A binder at this site on aspartate racemase from Gammaproteobacteria has to satisfy different kinds of chemistry at once. The helices carry acidic and basic side chains close together, so a charge that suits one neighbour may repel the next, while the adjoining loop and the end of the chain offer nonpolar surface and backbone hydrogen-bonding groups.

Target sequence: MSSLIGILGGMGPLATVDFVTKIINQTPATRDQDHLPLLVHSVPQIPDRTACLLENKESPLKALLQGLNTLISGGAGCIAIPCNTAHYWYEPLAKASSVPILHIARACAEALAQEKVTSVGLLATDGTLKAGFYARELAESGIRLTIPEATLQRRVMEGIYLVKSGSVEQGARLLDDCMAEMLELGVDRVILGCTEIPFALDTIGSAHASLGMDATKALAAACVQWHHNRQMAVAVAVAA

Starting nanobody (VHH): EVQLVESGGGLVQAGGSLRLSCVASGIRISRDHLAWYRQPPGNERDWVATIRYGSTDYADSVKGRFTVSRDNAKNTLYLQMNSLEPEDTATYYCWDETKAIWGQGTLVTVSS

Structure prediction before any mutation:
């Protein structure tokens, strides 16, 4: 019975480090032993997710399945994938997995529902929007989703790829402008549905950050909660 | 707030059938790894059945008699129990492995 969390990362590598930091920062701890046991498998060689979906480039599925198997063989009790676009392949990964795979959009939807939020925007890659999993998860929680229209979405993509290419401050300022425009549509919150977006907005100290739902942070919170629940569930099952 | 609540337990004669329900609130259970466990009086919890994305699996002692299923629209996990025998007497618990949450349990008593 494993409480080990497997992290399939490398998509991008910096976003993986950020994700681990968010797990640590959200863990109530006064000593090292209070923290979550993690197995991090960072595989930056996984083919580009958006290039596959939009340009018919090499599929990442085989590499994702291999990475999943490595984590399961390593004793992971559940899996987290800190990449929004990779969740396009959630279903074949979940079918192949003997352990649960946490879903980044489900983590966001459940967190927003607990805050009683009913209307959200989404900033994400074209691949994530095309995949449709945010719309599905939010609808199951009764939350209305507004996505950017085409002109705004092109600017979101530009901002994301500026960050990915190392032009972090320039990409962050563009993404902050996109955030402001989404908020002017009257949504209560904006899901930051690409792992680079919350990192970039934090880098420039965006005034809009408090209205963002950081998808990476929501997934990290789900990991912390899973581990806490697992420890409690073991205690109940072993009584006597 | 998050909870799983089982129902449908009770007293039944050997050879009878029962259908257990586990209703989730505060979370969605679609695509989750879900299971049923049972705890016979004075014993540990034993695995009964699992439903994962696209598959089900059963303990040998219940295979062919029990069927696990779920209804995502009702946010409910089910256990159909047929051809019940006295050794099936136990408190039955639903388990959401993806969230690591136990239900509260429902007692099934099979009389001979």
């Amino acid at each position: 019975m494993s409480s080990l969390i497997g992290i399939l990362g490398g998509m991008g590598p910096l976003a993986t480090v950020d994700f681990v930091t968010k797990i640590i920062n959200q863990t109530p701890a006064t000593r090292d032993q209070d923290h979550l046991p993690l197995l991090v498998h960072s595989v930056p060689q996984i083919p580009d997710r958006t290039a596959c979906l939009l340009e018919n480039k090499e599929s990442p599925l085989k590499a994702l399945l291999q990475g999943l198997n490595t984590l399961i063989s390593g004793g992971a009790g559940c899996i987290a994938i800190p990449c929004n676009t990779a969740h396009y392949w959630y279903e074949p990964l979940a079918k192949a997995s003997s352990v649960p795979i946490l879903h980044i959009a489900r983590a966001c939807a459940e967190a927003l529902a607990q805050e009683k939020v009913t209307s959200v925007g989404l900033l994400a890659t074209d691949g994530t929007l095309k995949a449709g999993f945010y719309a599905r998860e939010l609808a199951e929680s009764g939350i209305r989703l507004t996505i950017p229209e085409a002109t705004l979405q092109r600017r979101v993509m530009e901002g994301i790829y500026l960050v990915k290419s190392g032009s972090v401050e320039q990409g962050a300022r563009l993404l902050d402008d996109c955030m402001a425009e989404m908020l002017e549509l009257g949504v209560d919150r904006v899901i930051l549905g690409c792992t680079e977006i919350p990192f970039a907005l934090d880098t420039i100290g965006s005034a809009h950050a408090s209205l963002g739902m950081d998808a990476t942070k929501a997934l990290a919170a789900a990991c912390v909660q899973w581990h806490h629940n697992r420890q409690m569930a073991v205690a109940v099952a072993v009584a006597a | 707030e998050v909870q799983l609540v089982e129902s449908g337990g009770g007293l039944v004669q050997a050879g009878g059938s029962l259908r257990l329900s586990c209703v989730a609130s505060g979370i969605r259970i679609s695509r989750d790894h879900l299971a049923w466990y049972r705890q016979p009086p004075g014993n540990e919890r034993d695995w009964v059945a699992t439903i994962r994305y696209g598959s089900t699996d059963y303990a040998d002692s219940v295979k062919g008699r029990f069927t696990v299923s779920r209804d995502n629209a009702k946010n409910t996990l089910y256990l159909q129990m047929n051809s019940l025998e006295p050794e099936d007497t136990a408190t039955y618990y639903c388990w959401d492995e993806t969230k690591a949450i136990w239900g509260q349990g429902t007692l099934v008593t099979v009389s001979s």

All structures and outcomes here were computed, so an expected gain or loss in binding is a prediction, never a measurement. Residues are numbered sequentially along each chain, not by an antibody scheme.

In the starting model, the binder's CDR1 faced the target's charged R106, E137 and E140, and CDR2 lay against target E91, A94 and K95. CDR3 reached from target P100 to the helix bearing W226 and A233. A script chose the changes, and each variant was built on and compared with the current lead, initially the starting design.

## Variant 1: K99→Y

K99→Y, in CDR3, was expected to make little difference and was not kept. The lysine had formed a salt bridge with target E110 while sitting near the like-charged target R106. Tyrosine hydrogen-bonded to and packed against both, and kept the backbone hydrogen bond to target N229. Relief of repulsion may have offset the lost salt bridge, although contacts also shifted elsewhere.

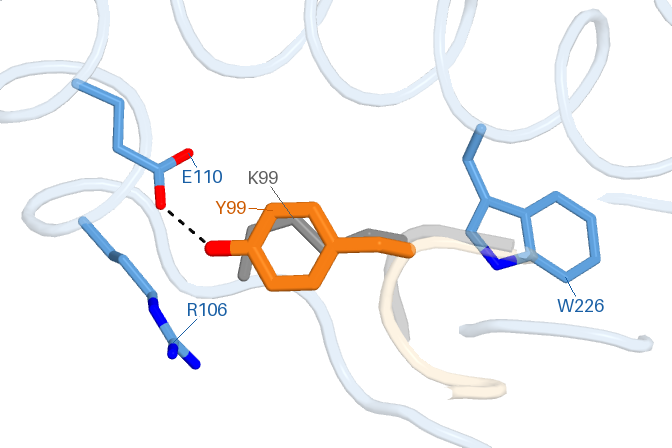
K99→Y with target R106, E110 and W226, showing the old side chain in gray, the new one in orange and target residues in blue. Only one of the repeated predictions is pictured each time, with dashes for its possible hydrogen bonds; only those that persist from model to model count as bonds in the text.

## Variant 2: A100→D

The CDR3 change A100→D was expected to hurt badly and was dropped. Alanine had nestled against target W226, N229 and R230, whereas the aspartate variant could not be placed reliably on the target. The cost of stripping water from a carboxylate in that spot is a plausible cause, even with target R230 nearby.

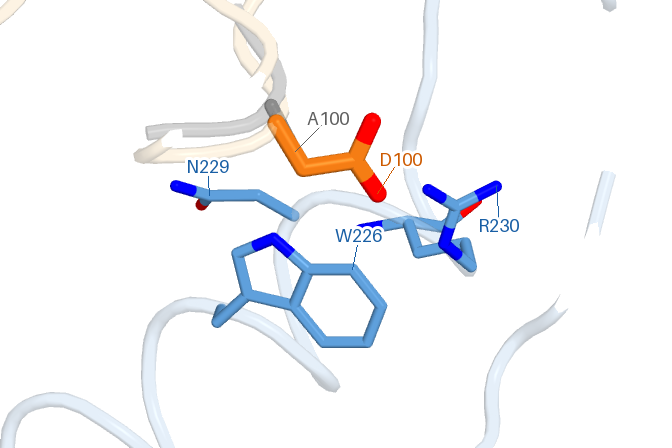
A100→D beside target W226, N229 and R230.

## Variant 3: R28→F

In CDR1, R28→F was expected neither to help nor to hurt. Arginine had rested against target E140 and made a backbone hydrogen bond to target R106. Phenylalanine preserved these contacts, adding packing against target E110 and S141 and a backbone hydrogen bond to E110. The wider contact brought no predicted benefit, and the starting design remained the current lead.

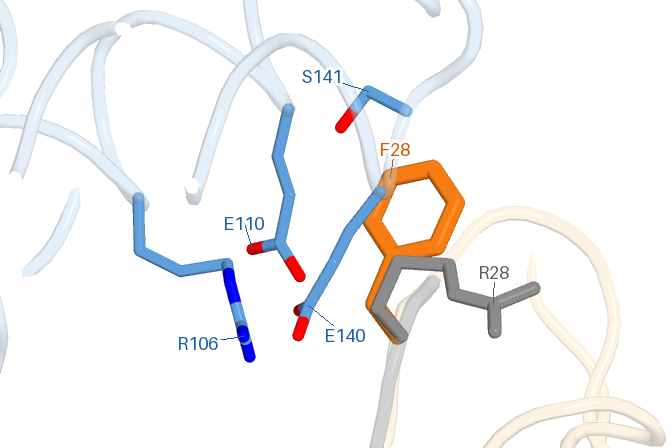
R28→F with target R106, E110, E140 and S141.

## Variant 4: R31→Y + E97→D

No real effect was expected from R31→Y + E97→D, in CDR1 and CDR3, and neither change was kept. Binder Y31 gave up the arginine's salt bridges with target E137 and E140, but also its repulsion from target R106 and R136. It instead packed against target Y90 and hydrogen-bonded to R136. Binder D97 retained the glutamate's contacts with target P100 and W226 and added a salt bridge to target R230. Gains and losses may have cancelled.

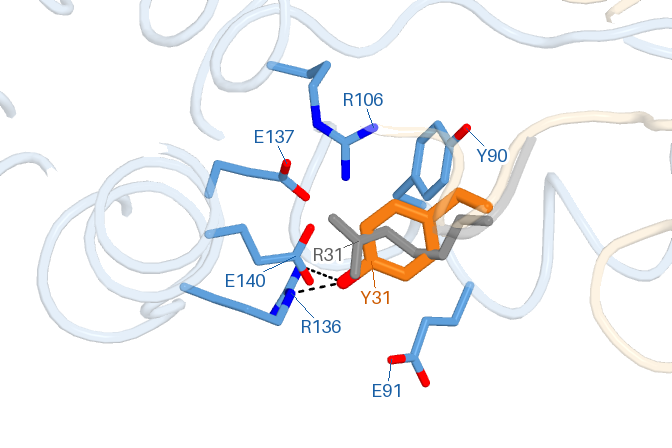
R31→Y among target Y90, E91, R106, R136, E137 and E140.

## Variant 5: W95→F + K99→R

The CDR3 pair W95→F + K99→R was expected to help, and this variant became the current lead. Phenylalanine kept the tryptophan's packing against target A233 and also touched target M1. Arginine reproduced the lysine's contacts, including the salt bridge with target E110. Binder W102, in the framework, gained packing against target V236 and A237, while binder S30 lost hydrogen bonds to target R106 and E140. A better fit along the target's last helix may explain the gain, but neither change was tested alone.

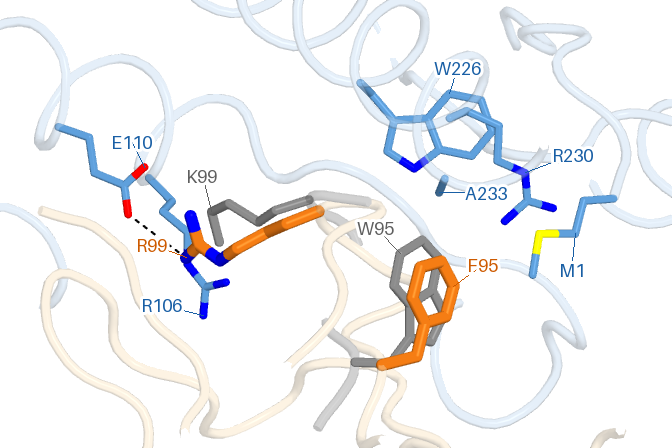
W95→F + K99→R with target M1, R106, E110, W226, R230 and A233.

## Variant 6: T98→I

T98→I, in CDR3, was expected to hurt severely, so it was discarded. Threonine had lain against target P100, with a backbone hydrogen bond to target W226. With isoleucine, no dependable arrangement of the complex emerged. A bulkier β-branched side chain lacking the hydroxyl may have fitted poorly, but there were no reliable contacts to confirm this.

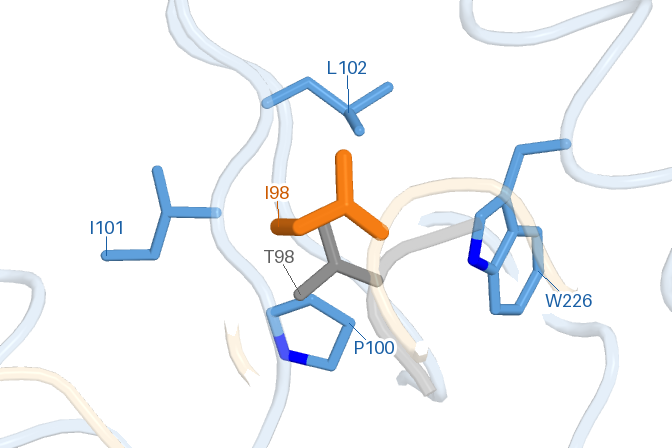
T98→I near target P100, I101, L102 and W226.

## Variant 7: A100→Q

Binding was expected to stay about level with A100→Q, and the current lead stood. Glutamine packed against target W226, N229 and R230, as alanine had. Nearby, binder E97 lost its backbone hydrogen bond to target W226 and gained contact with target M1. This CDR3 position apparently had room for a longer, neutral polar side chain, which suggests that size alone was not aspartate's problem.

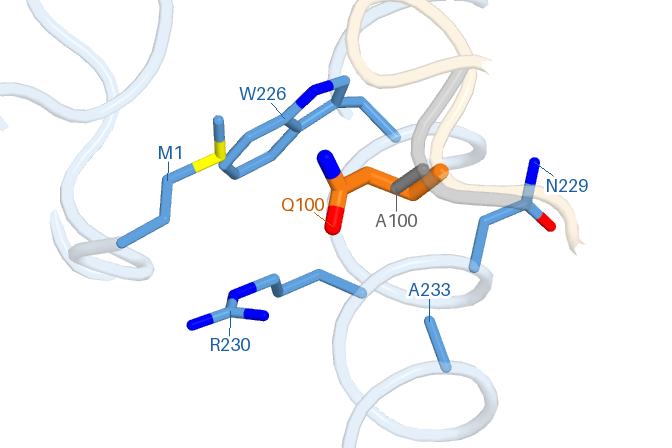
A100→Q with target M1, W226, N229, R230 and A233.

## Variant 8: I101→M

The CDR3 change I101→M was expected to be neutral and was not carried forward. Both side chains only grazed target N229, and no other contacts changed. Exchanging nonpolar residues at the fringe of the interface probably left the target with much the same surface to meet.

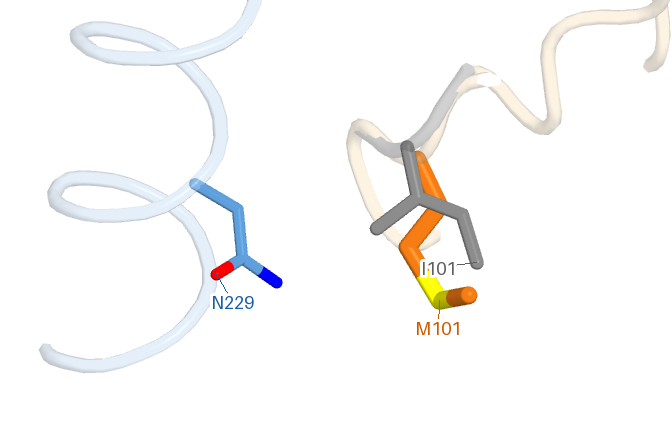
Binder I101→M beside target N229.

## Variant 9: Y53→W

In CDR2, Y53→W was expected to hurt, and tyrosine stayed. Both rings packed against target E91, A94 and K95, but tryptophan lacked the tyrosine's hydrogen bond to E91. Farther away, binder W102 lost contact with target A237, and binder Q39 gained a hydrogen bond to the backbone of target A240. The missing bond to E91, or a shift to accommodate the larger ring, could account for the loss.

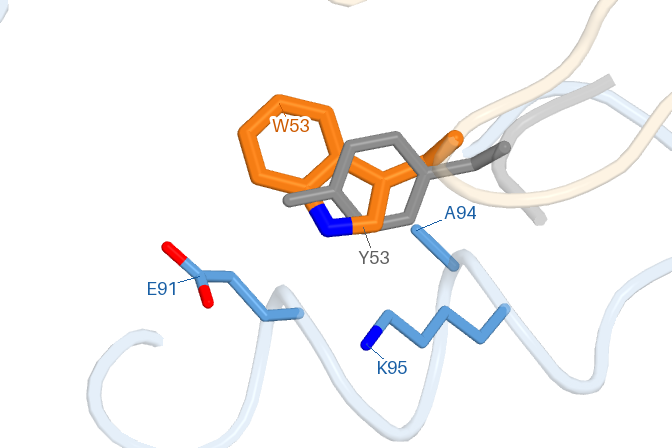
Y53→W against target E91, A94 and K95.

## Variant 10: T98→Y

T98→Y, in CDR3, was expected to help and joined the current lead. Tyrosine kept the threonine's contact with target P100 and extended the packing to target L102 and R106. The backbone hydrogen bond to target W226 gave way to a hydrogen bond with the backbone of target H103. A flat ring with a polar tip seems to have suited this loop, covering nonpolar surface while reaching a backbone partner in a way isoleucine could not.

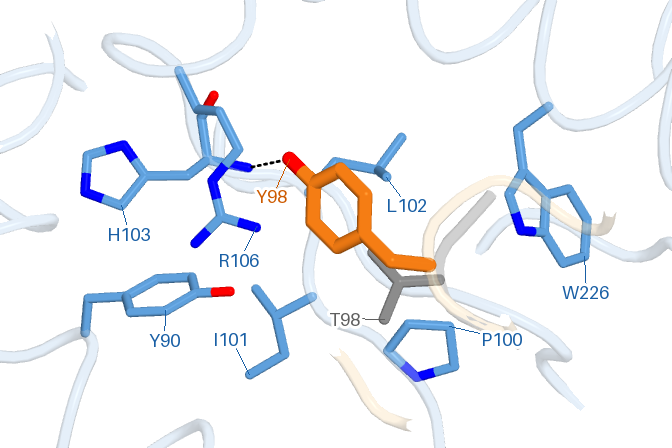
T98→Y with target Y90, P100, I101, L102, H103, R106 and W226.

## Variant 11: A100→L

A100→L was expected to hurt, so CDR3 kept its alanine. Leucine still touched target W226, N229 and R230, but binder E97 lost its backbone hydrogen bond to W226, and binder Y98 came away from target P100. Leucine's branched, nonpolar bulk may have displaced the loop. The similarly sized glutamine had been tolerated, though it is more flexible and was tried before binder Y98 was present.

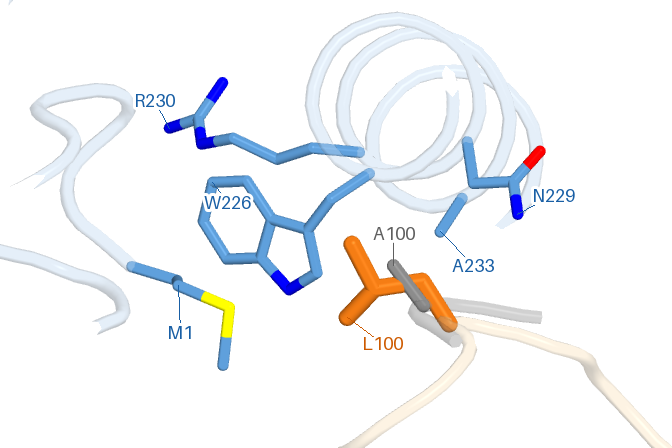
A100→L among target M1, W226, N229, R230 and A233.

## Variant 12: D32→R

Reversing a CDR1 charge with D32→R was expected to hurt, and the variant was set aside. Aspartate had formed a salt bridge with target R106. Arginine found a new partner in target E110 but placed positive charge beside R106, and binder Y53 and A100 each lost some packing. The new salt bridge apparently did not repay the cost of turning an attraction into a repulsion.

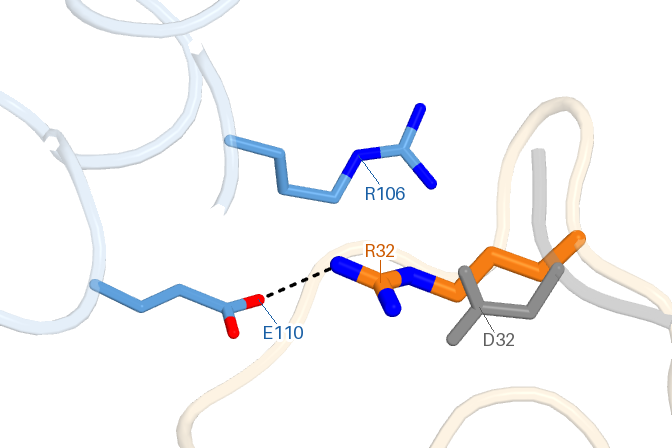
D32→R with target R106 and E110.

## Variant 13: F95→S + Y98→D

Together, the CDR3 changes F95→S + Y98→D were expected to hurt greatly and were dropped. Serine made no lasting contact where phenylalanine had met target M1 and A233. Aspartate formed a salt bridge with target R106 but lost the tyrosine's packing and its bond to target H103.

Binder R52 gained hydrogen bonds to the target backbone, while framework contacts present in the current lead disappeared: binder Q39, E44 and R45 with target A239, V238 and A237, respectively. New polar contacts seemingly could not replace these and the aromatic packing.

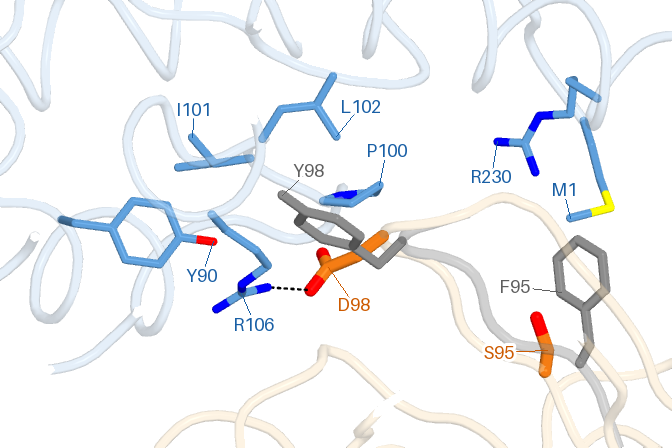
F95→S + Y98→D with target M1, Y90, P100, I101, L102, R106 and R230.

## Variant 14: R52→L + Y98→A

R52→L + Y98→A, in CDR2 and CDR3, was expected to hurt a great deal, leaving the current lead in place. Leucine packed against target A94, whereas arginine had touched target S98. Alanine only brushed target P100, L102 and W226 and made no bond to H103. The framework contacts with target A237 through A239 were also lost. Removal of the ring is a likely contributor, but its effect could not be separated from that of binder L52.

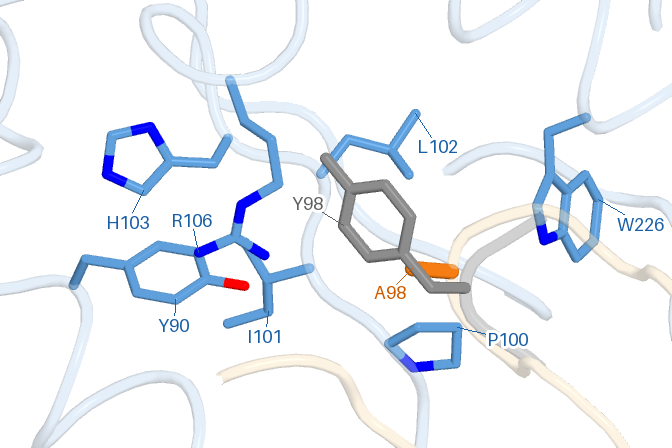
Y98→A with target Y90, P100, I101, L102, H103, R106 and W226.

## Variant 15: F95→D + Y98→K

Putting charges into CDR3 with F95→D + Y98→K was expected to hurt sharply, and neither was kept. Aspartate did not hold the phenylalanine's contacts with target M1 and A233. Lysine touched target P100 and hydrogen-bonded to target Y90, but lost the tyrosine's contacts with target L102, H103 and R106. Although CDR1 gained some polar contacts, binder D32 lost its salt bridge with target R106. As in variant 13, the result was consistent with a need for aromatic packing at one or both positions.

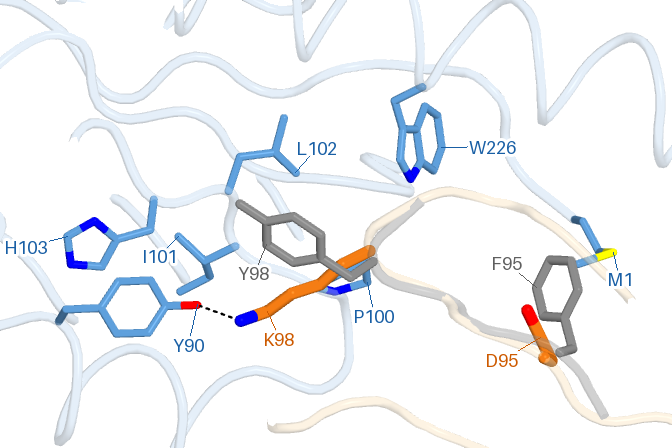
F95→D + Y98→K with target M1, Y90, P100, I101, L102, H103 and W226.

## Variant 16: R28→F + S30→R

Little change in binding was expected from the CDR1 pair R28→F + S30→R, which was not adopted. Phenylalanine packed against target E140, which binder R28 scarcely reached in the current lead. Binder S30 had by now regained its hydrogen bond to E140, and arginine replaced that with a salt bridge. These closer contacts gave no predicted advantage, perhaps because water competed for the glutamate.

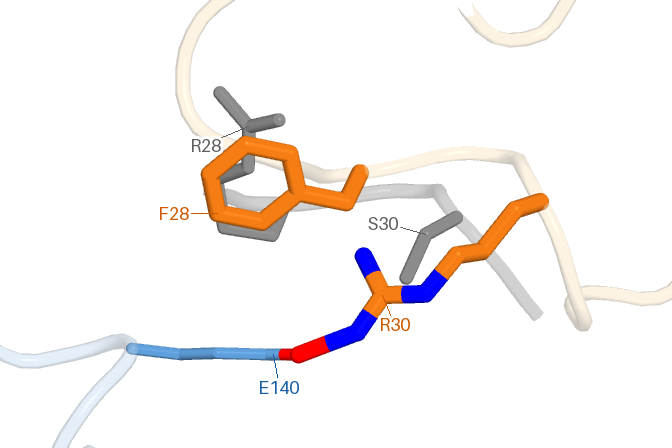
R28→F + S30→R beside target E140.

## Variant 17: R52→N

The CDR2 change R52→N was expected to help, making this variant the current lead. Asparagine exchanged the arginine's packing against target S98 for a hydrogen bond to the backbone of target A94. Binder H33 gained a hydrogen bond to the backbone of target S97 and packing against target P100. The shorter side chain may have let the binder settle closer. Binder Y53 lost its hydrogen bond to target E91, suggesting that this bond alone did not explain variant 9.

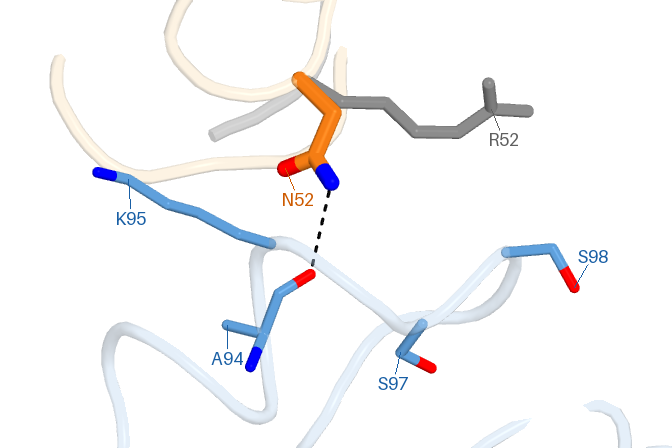
R52→N with target A94, K95, S97 and S98.

## The resulting design

The best design overall carried R52→N + W95→F + T98→Y + K99→R. Together these changes were expected to help greatly relative to the start, and the interface was modelled with confidence.

Final sequence: EVQLVESGGGLVQAGGSLRLSCVASGIRISRDHLAWYRQPPGNERDWVATINYGSTDYADSVKGRFTVSRDNAKNTLYLQMNSLEPEDTATYYCFDEYRAIWGQGTLVTVSS

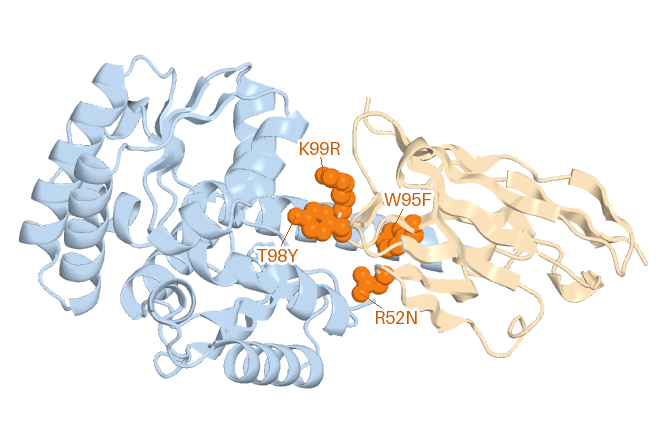
The whole final complex, with the target in pale blue, the binder in pale orange and side chains that differ from the start as orange spheres.

## What the target wants

The predictions favored a binder that combined aromatic packing with hydrogen bonds to the target's backbone. The clearest evidence came from single changes: tyrosine at binder position 98, lying along target P100 to H103, and the short, polar asparagine at position 52, next to target A94. Binder F95, against target M1 and A233, and binder R99, paired with target E110, were favored jointly.

Around these, the models favored keeping an acid at binder position 32 opposite target R106, tyrosine at 53 and a small alanine at 100. Binder H33 met the target's loop, and framework residues Q39, E44, R45 and W102 held the end of the target chain, though none of these was varied. The changes tried at binder positions 28, 30, 31, 97 and 101 made little predicted difference.

The predictions argued against aspartate or leucine at binder position 100, isoleucine at 98, arginine at 32 and tryptophan at 53. They also disfavored trading the rings at 95 and 98 together for small polar or charged side chains, even when new salt bridges or hydrogen bonds appeared in return.